Substitutions in a nanobody directed at a Myxococcales DUF4258 domain

The site on this DUF4258 domain-containing protein from Myxococcales posed a problem of mixed chemistry. Nonpolar side chains and exposed backbone along its strands lay beside arginines, a lysine and helical glutamates. A binder had to cover the nonpolar surface while accommodating charges of both signs. All structures and outcomes described here were computed, and none was measured experimentally.

Target sequence: MKEPFDRNEAKKLVLKILNEGLTVFSRHAEEELAKDDLTTVDATNVLRAGKITEPAELERDTWRYRVHTERMVVVVSFVSESKLRIVTAWRKKK

Starting nanobody: QVQLVEYGGGSVQAGGYLRLSCVASGSVSSISVMGWYRQAPGKERELVASIHRLGLIMYADSVKGRFTISRDNAKNTVYLQMNSLKPEDTAVYYCAADLGDESGTTYWGQGTQVTVSS

Residues are numbered sequentially along each chain, rather than by an antibody scheme. Substitutions were always made in the binder, and each variant was built on and compared with the running best, initially the starting nanobody.

(1) With R53N in CDR2 and D98W in CDR3, the binder was predicted to bind far less tightly. R53 had formed a salt bridge with target E30, while D98 had paired with target K83 and rested against target L22 and V24. The variant could not be placed reliably. Removing these complementary charges was a plausible cause, although the effects could not be separated.

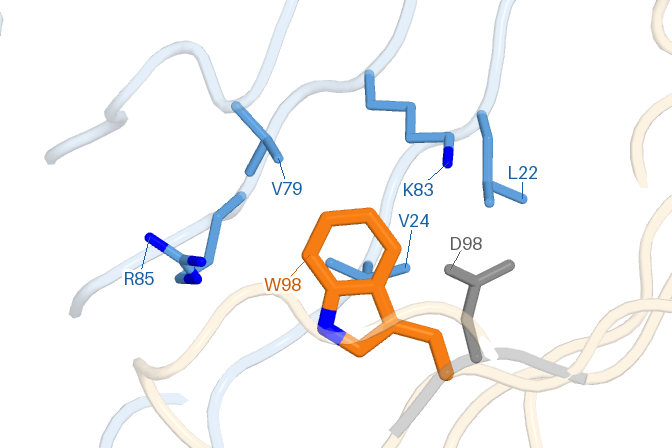
D98W near target L22, V24, V79, K83 and R85, with the old side chain in gray, the new one in orange and target residues in blue. These views use one predicted model apiece and draw its polar contacts as dashes; a bond that most other predictions lack is treated as absent in the text.

(2) After D98Y and D101L in CDR3, predicted affinity was much lower, and no dependable binding geometry emerged. D101 had only grazed target R85, whereas D98 had held the salt bridge to target K83. A neutral aromatic ring could not replace that charge pairing, but the leucine may also have contributed.

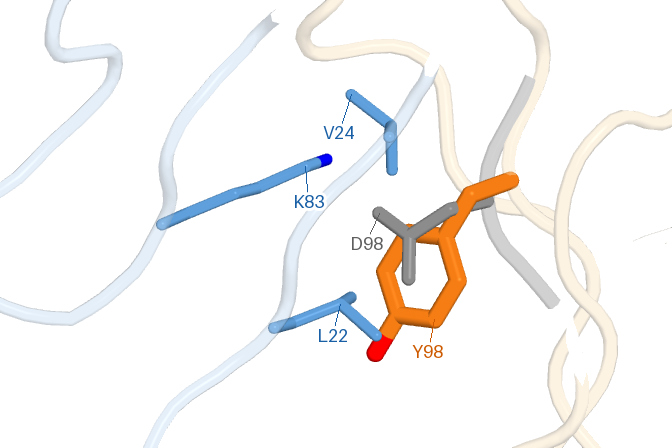
D98Y beside target L22, V24 and K83.

(3) The T106V form was predicted to perform worse than the running best. T106, in CDR3, had hydrogen-bonded to target K83, and the variant's position on the target was uncertain. Valine resembles threonine in shape but lacks its hydroxyl, which suggested that this polar group mattered.

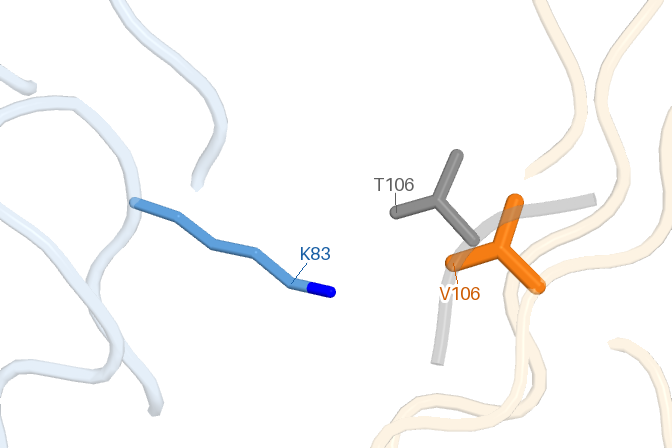
T106V beside target K83.

(4) For H52N in CDR2 with E102D in CDR3, the computed result was much poorer binding. H52 had hydrogen-bonded to the backbone of target T23 and lain against target F25, and E102 had formed salt bridges with target R64 and R85. The new contacts could not be established. Losing the histidine ring, shortening the acid's reach, or both could have been responsible.

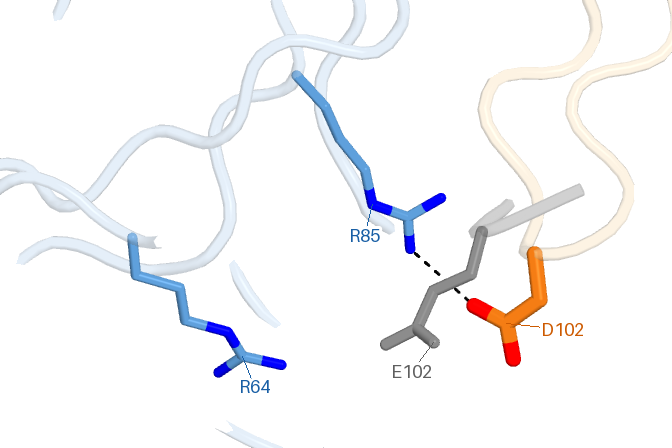
E102D with target R64 and R85.

(5) The predicted outcome of L56I in CDR2 and D101E in CDR3 was a large loss of target engagement, with no well-defined complex. L56 had packed against target F25 and T40, and D101 had been at the fringe of target R85. Both substitutions preserved chemical character, and the contacts did not explain so large an effect.

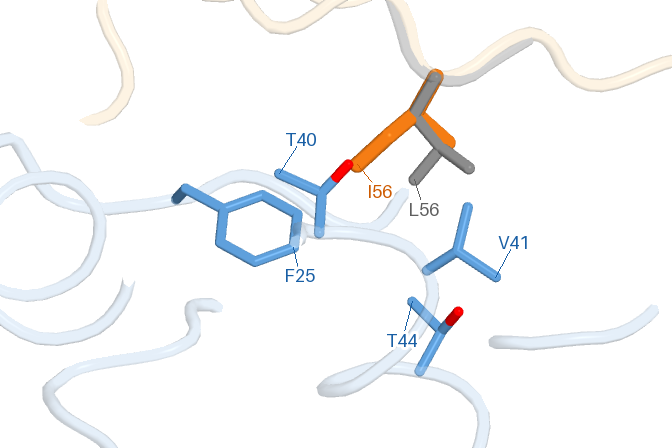
L56I, laid onto the earlier design's pose, near target F25, T40, V41 and T44.

(6) After D98Y and E102I, the binder showed a large loss in modelled affinity and could not be positioned with confidence. The pair removed the CDR3 acids that had engaged target K83, R64 and R85. This basic patch was probably left without suitable partners.

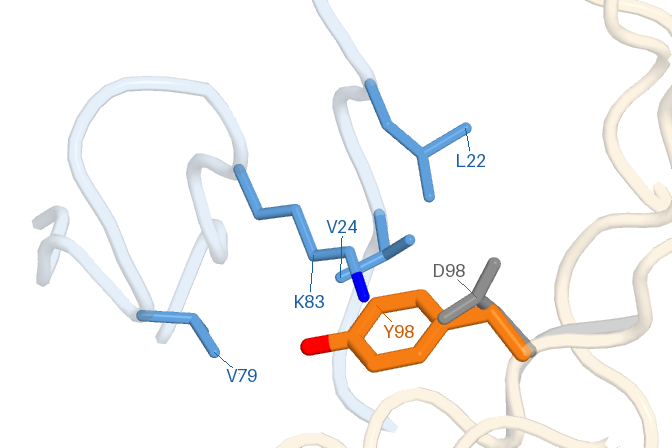
D98Y among target L22, V24, V79 and K83.

(7) With L56G and M58W in CDR2, the binder was predicted to bind more tightly. Glycine gave up the leucine's packing against target F25 and kept only marginal contact with target T40. M58 had merely brushed target L18, whereas W58 hydrogen-bonded to that residue's backbone and lay against target N19 and E20. The gain could have come from these contacts, from added room or flexibility at position 56, or from both. This variant became the running best.

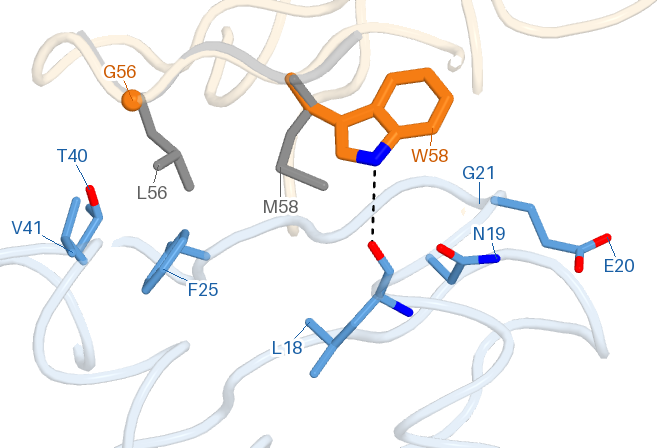
M58W and L56G with target L18, N19, E20, G21, F25 and T40.

(8) After G104L in CDR3, predicted affinity was lower. The glycine backbone had hydrogen-bonded to target K83, and leucine exchanged this for packing against target V79. Binder D101 also lost a backbone hydrogen bond to target R85, while binder E102 gained a salt bridge with target R60. The side chain probably shifted the loop, at a cost that the new contacts did not repay.

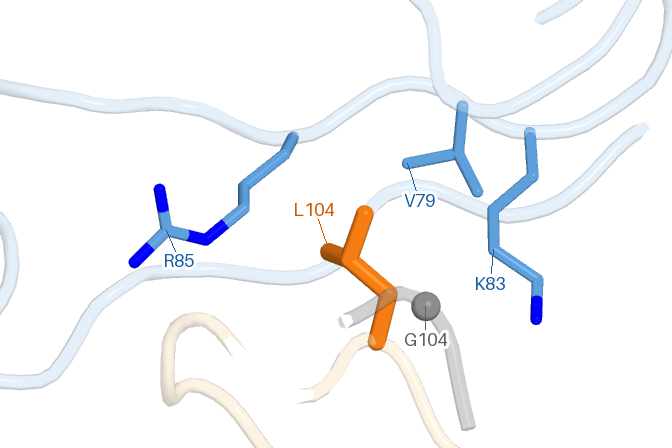
G104L near target V79, K83 and R85.

(9) The form carrying D98N and G100D in CDR3 performed far worse than the running best in the prediction. N98 still touched target V24, but lost target L22 and offered target K83 a hydrogen bond in place of a salt bridge. D100 gave up the glycine's backbone hydrogen bond to target R85, instead contacting target S26 and R27 and pairing with the latter's charge. Binder E102 gained a salt bridge with target R60, and binder V33 lost contact with target L22. The new ion pairs apparently did not compensate for disturbing the contacts along the strands.

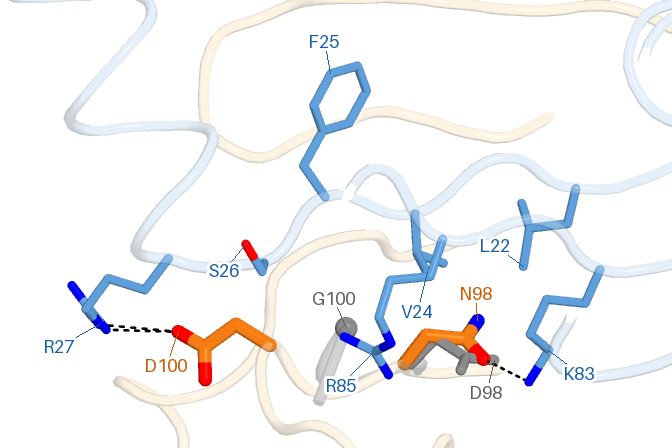
G100D and D98N with target L22, V24, S26, R27, K83 and R85.

(10) For S103K in CDR3, the computed result was improved binding. Serine had made no persistent target contact, and lysine only skimmed target V79. The neighboring binder E102 gained a hydrogen bond to target T62, so the benefit may have been indirect, through the loop's conformation. S103K was carried forward.

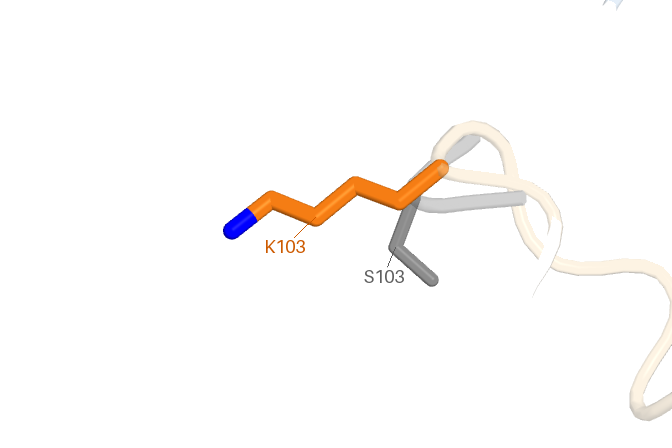
S103K, with no target residue close enough to be drawn.

(11) The predicted outcome of G104R and T106S was a large loss, and the binding mode was unresolved. Both original residues had hydrogen-bonded to target K83. Serine retained a hydroxyl, whereas arginine brought bulk and positive charge near that lysine. Together with G104L, this made position 104 the likelier cause, without isolating it.

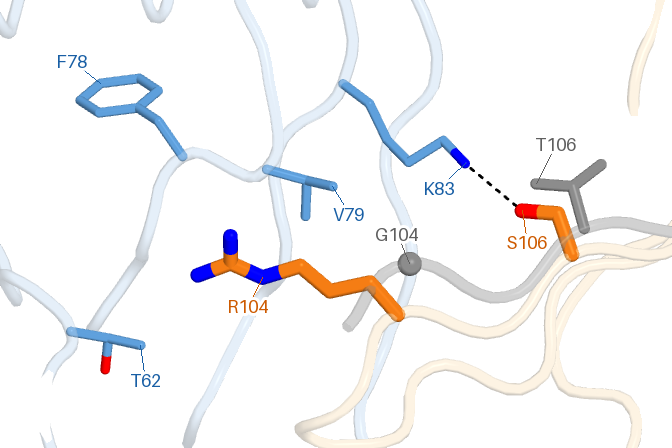
G104R and T106S near target T62, F78, V79 and K83.

(12) After S29D in CDR1, the binder showed approximate parity in modelled affinity with the running best. Aspartate kept the serine's backbone hydrogen bond to target R27 but added no salt bridge, which may explain the lack of benefit. Binder R53 also came to rest against target R27. The substitution was not retained from this variant.

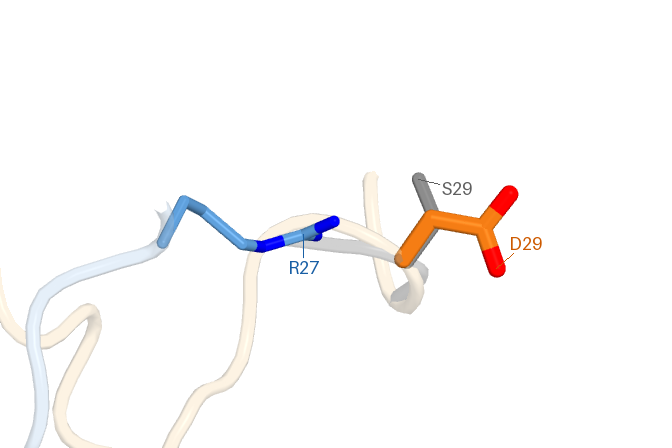
S29D beside target R27.

(13) With R53E, the binder was predicted to bind far less tightly, and no reliable complex was obtained. An acid replaced the arginine that had paired with target E30, presumably turning attraction into repulsion. This single substitution supported the importance of the positive charge, which R53N had also removed.

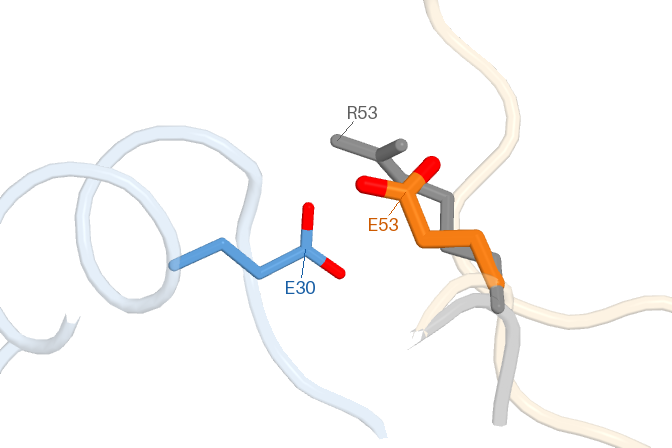
R53E beside target E30.

(14) After W58N, predicted affinity was about the same. Asparagine lost the hydrogen bond to the backbone of target L18 and the packing against target N19 and E20, making only glancing contact with target L18 and G21. Binder R53 again settled against target R27. The tryptophan's contacts therefore seemed dispensable, which cautioned against crediting them with the gain in variant 7. The running best kept W58.

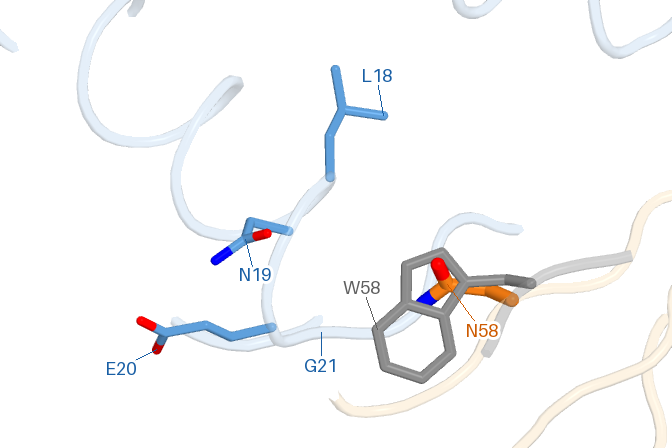
W58N with target L18, N19, E20 and G21.

(15) The form combining S29D and S32N in CDR1 was predicted to perform better than the running best. Position 29 kept its backbone hydrogen bond to target R27. N32 preserved the serine's hydrogen bond to the backbone of target F25 and added one to target E30, although binder D101 lost its backbone bond to target R85. Because S29D alone had been neutral, the longer reach of asparagine was the likely source of the gain, possibly in concert with D29. Both substitutions were carried forward.

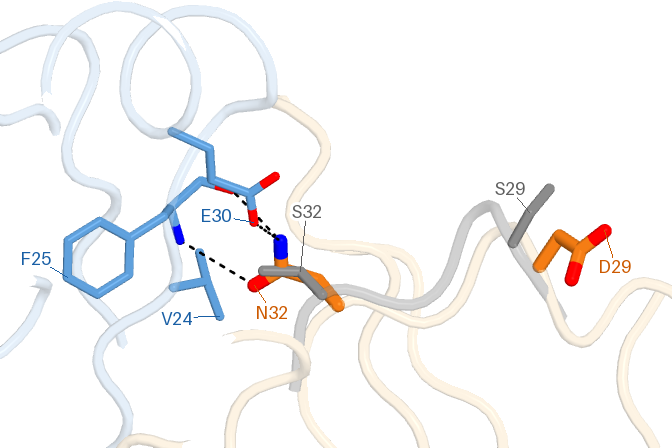
S32N and S29D, shown with target V24, F25 and E30.

(16) For G100N, the computed result was much poorer binding. The backbone hydrogen bond to target R85 survived, but binder D98 no longer packed against target V24. Crowding of the loop was possible, though the small change in contacts did not by itself account for the loss.

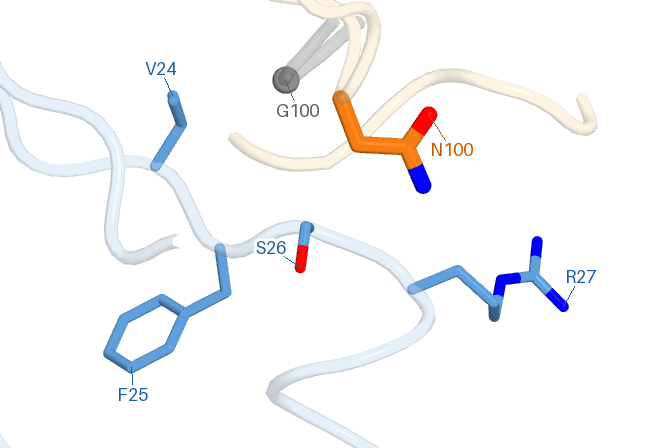
G100N near target V24, F25, S26 and R27.

(17) The predicted outcome of G100S and T106S was essentially no change, and neither was adopted. S100 maintained the backbone hydrogen bond to target R85, and S106 still hydrogen-bonded to target K83, consistent with a need for the hydroxyl. Binder D101 regained its backbone bond to target R85. Binder D98 again lost contact with target V24, so that loss alone was unlikely to explain G100N.

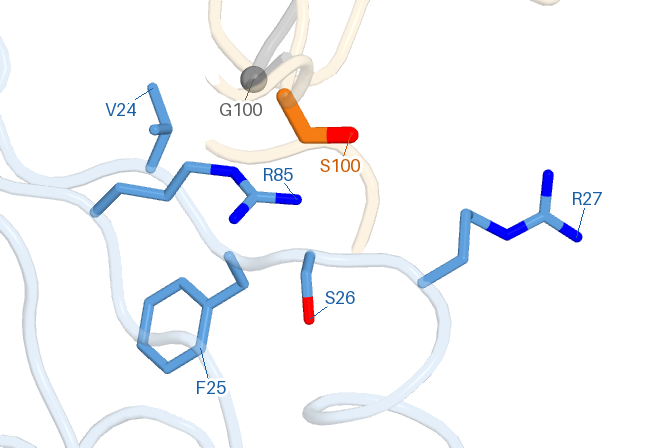
G100S with target V24, F25, S26, R27 and R85.

(18) After G100R, the binder showed a large loss in modelled affinity. The glycine had bonded through its backbone to target R85, but the variant had no trustworthy placement. Arginine was probably too large, and its charge may have been unwelcome near target R27. Across the variants at this position, only serine had been tolerated in place of glycine.

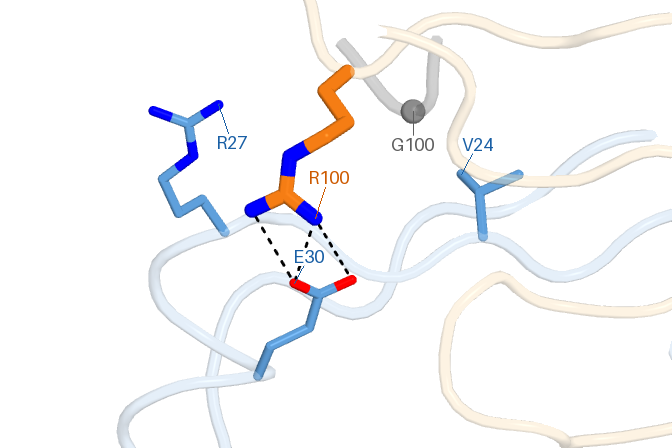
G100R near target V24, R27 and E30.

The overall best was variant 15, which carried S29D, S32N, L56G, M58W and S103K. It was predicted to bind far better than the starting nanobody, and its interface was modelled with confidence.

Final sequence: QVQLVEYGGGSVQAGGYLRLSCVASGSVDSINVMGWYRQAPGKERELVASIHRLGGIWYADSVKGRFTISRDNAKNTVYLQMNSLKPEDTAVYYCAADLGDEKGTTYWGQGTQVTVSS

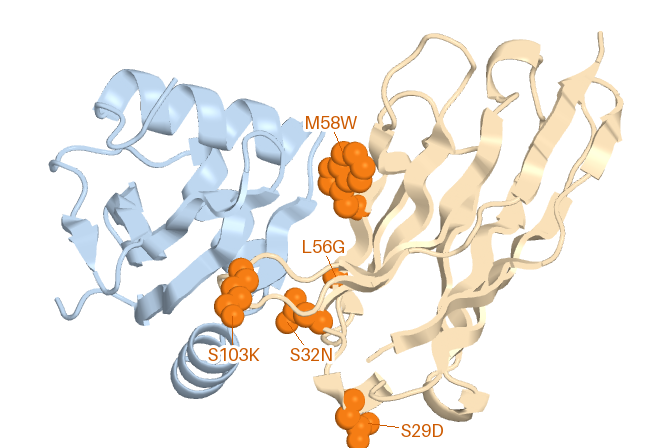
The whole final complex, with the target in pale blue, the binder in pale orange and side chains that differ from the start as orange spheres.

The predictions favored a binder that matched the target's charges while staying close to its strands. Target E30 was best served by arginine at binder position 53 and a hydrogen-bonding asparagine at 32. The target's basic patch was met by binder D98, facing K83, and binder E102, facing R64 and R85, although these acids were only tested in paired substitutions. Binder position 106 favored a hydroxyl for target K83. Binder positions 100 and 104 bonded through their backbones and favored glycine, with serine tolerated at 100.

Binder V33, L47, H52 and L54 provided packing over target L22, V24, F25, E30 and T40, though none was tested alone. Lysine was favored at binder position 103, and glycine at 56 in company with tryptophan or asparagine at 58. The predictions argued against removing or reversing the paired charges, losing the hydroxyl at 106, or placing bulky side chains at 100 and 104, even where these offered new contacts.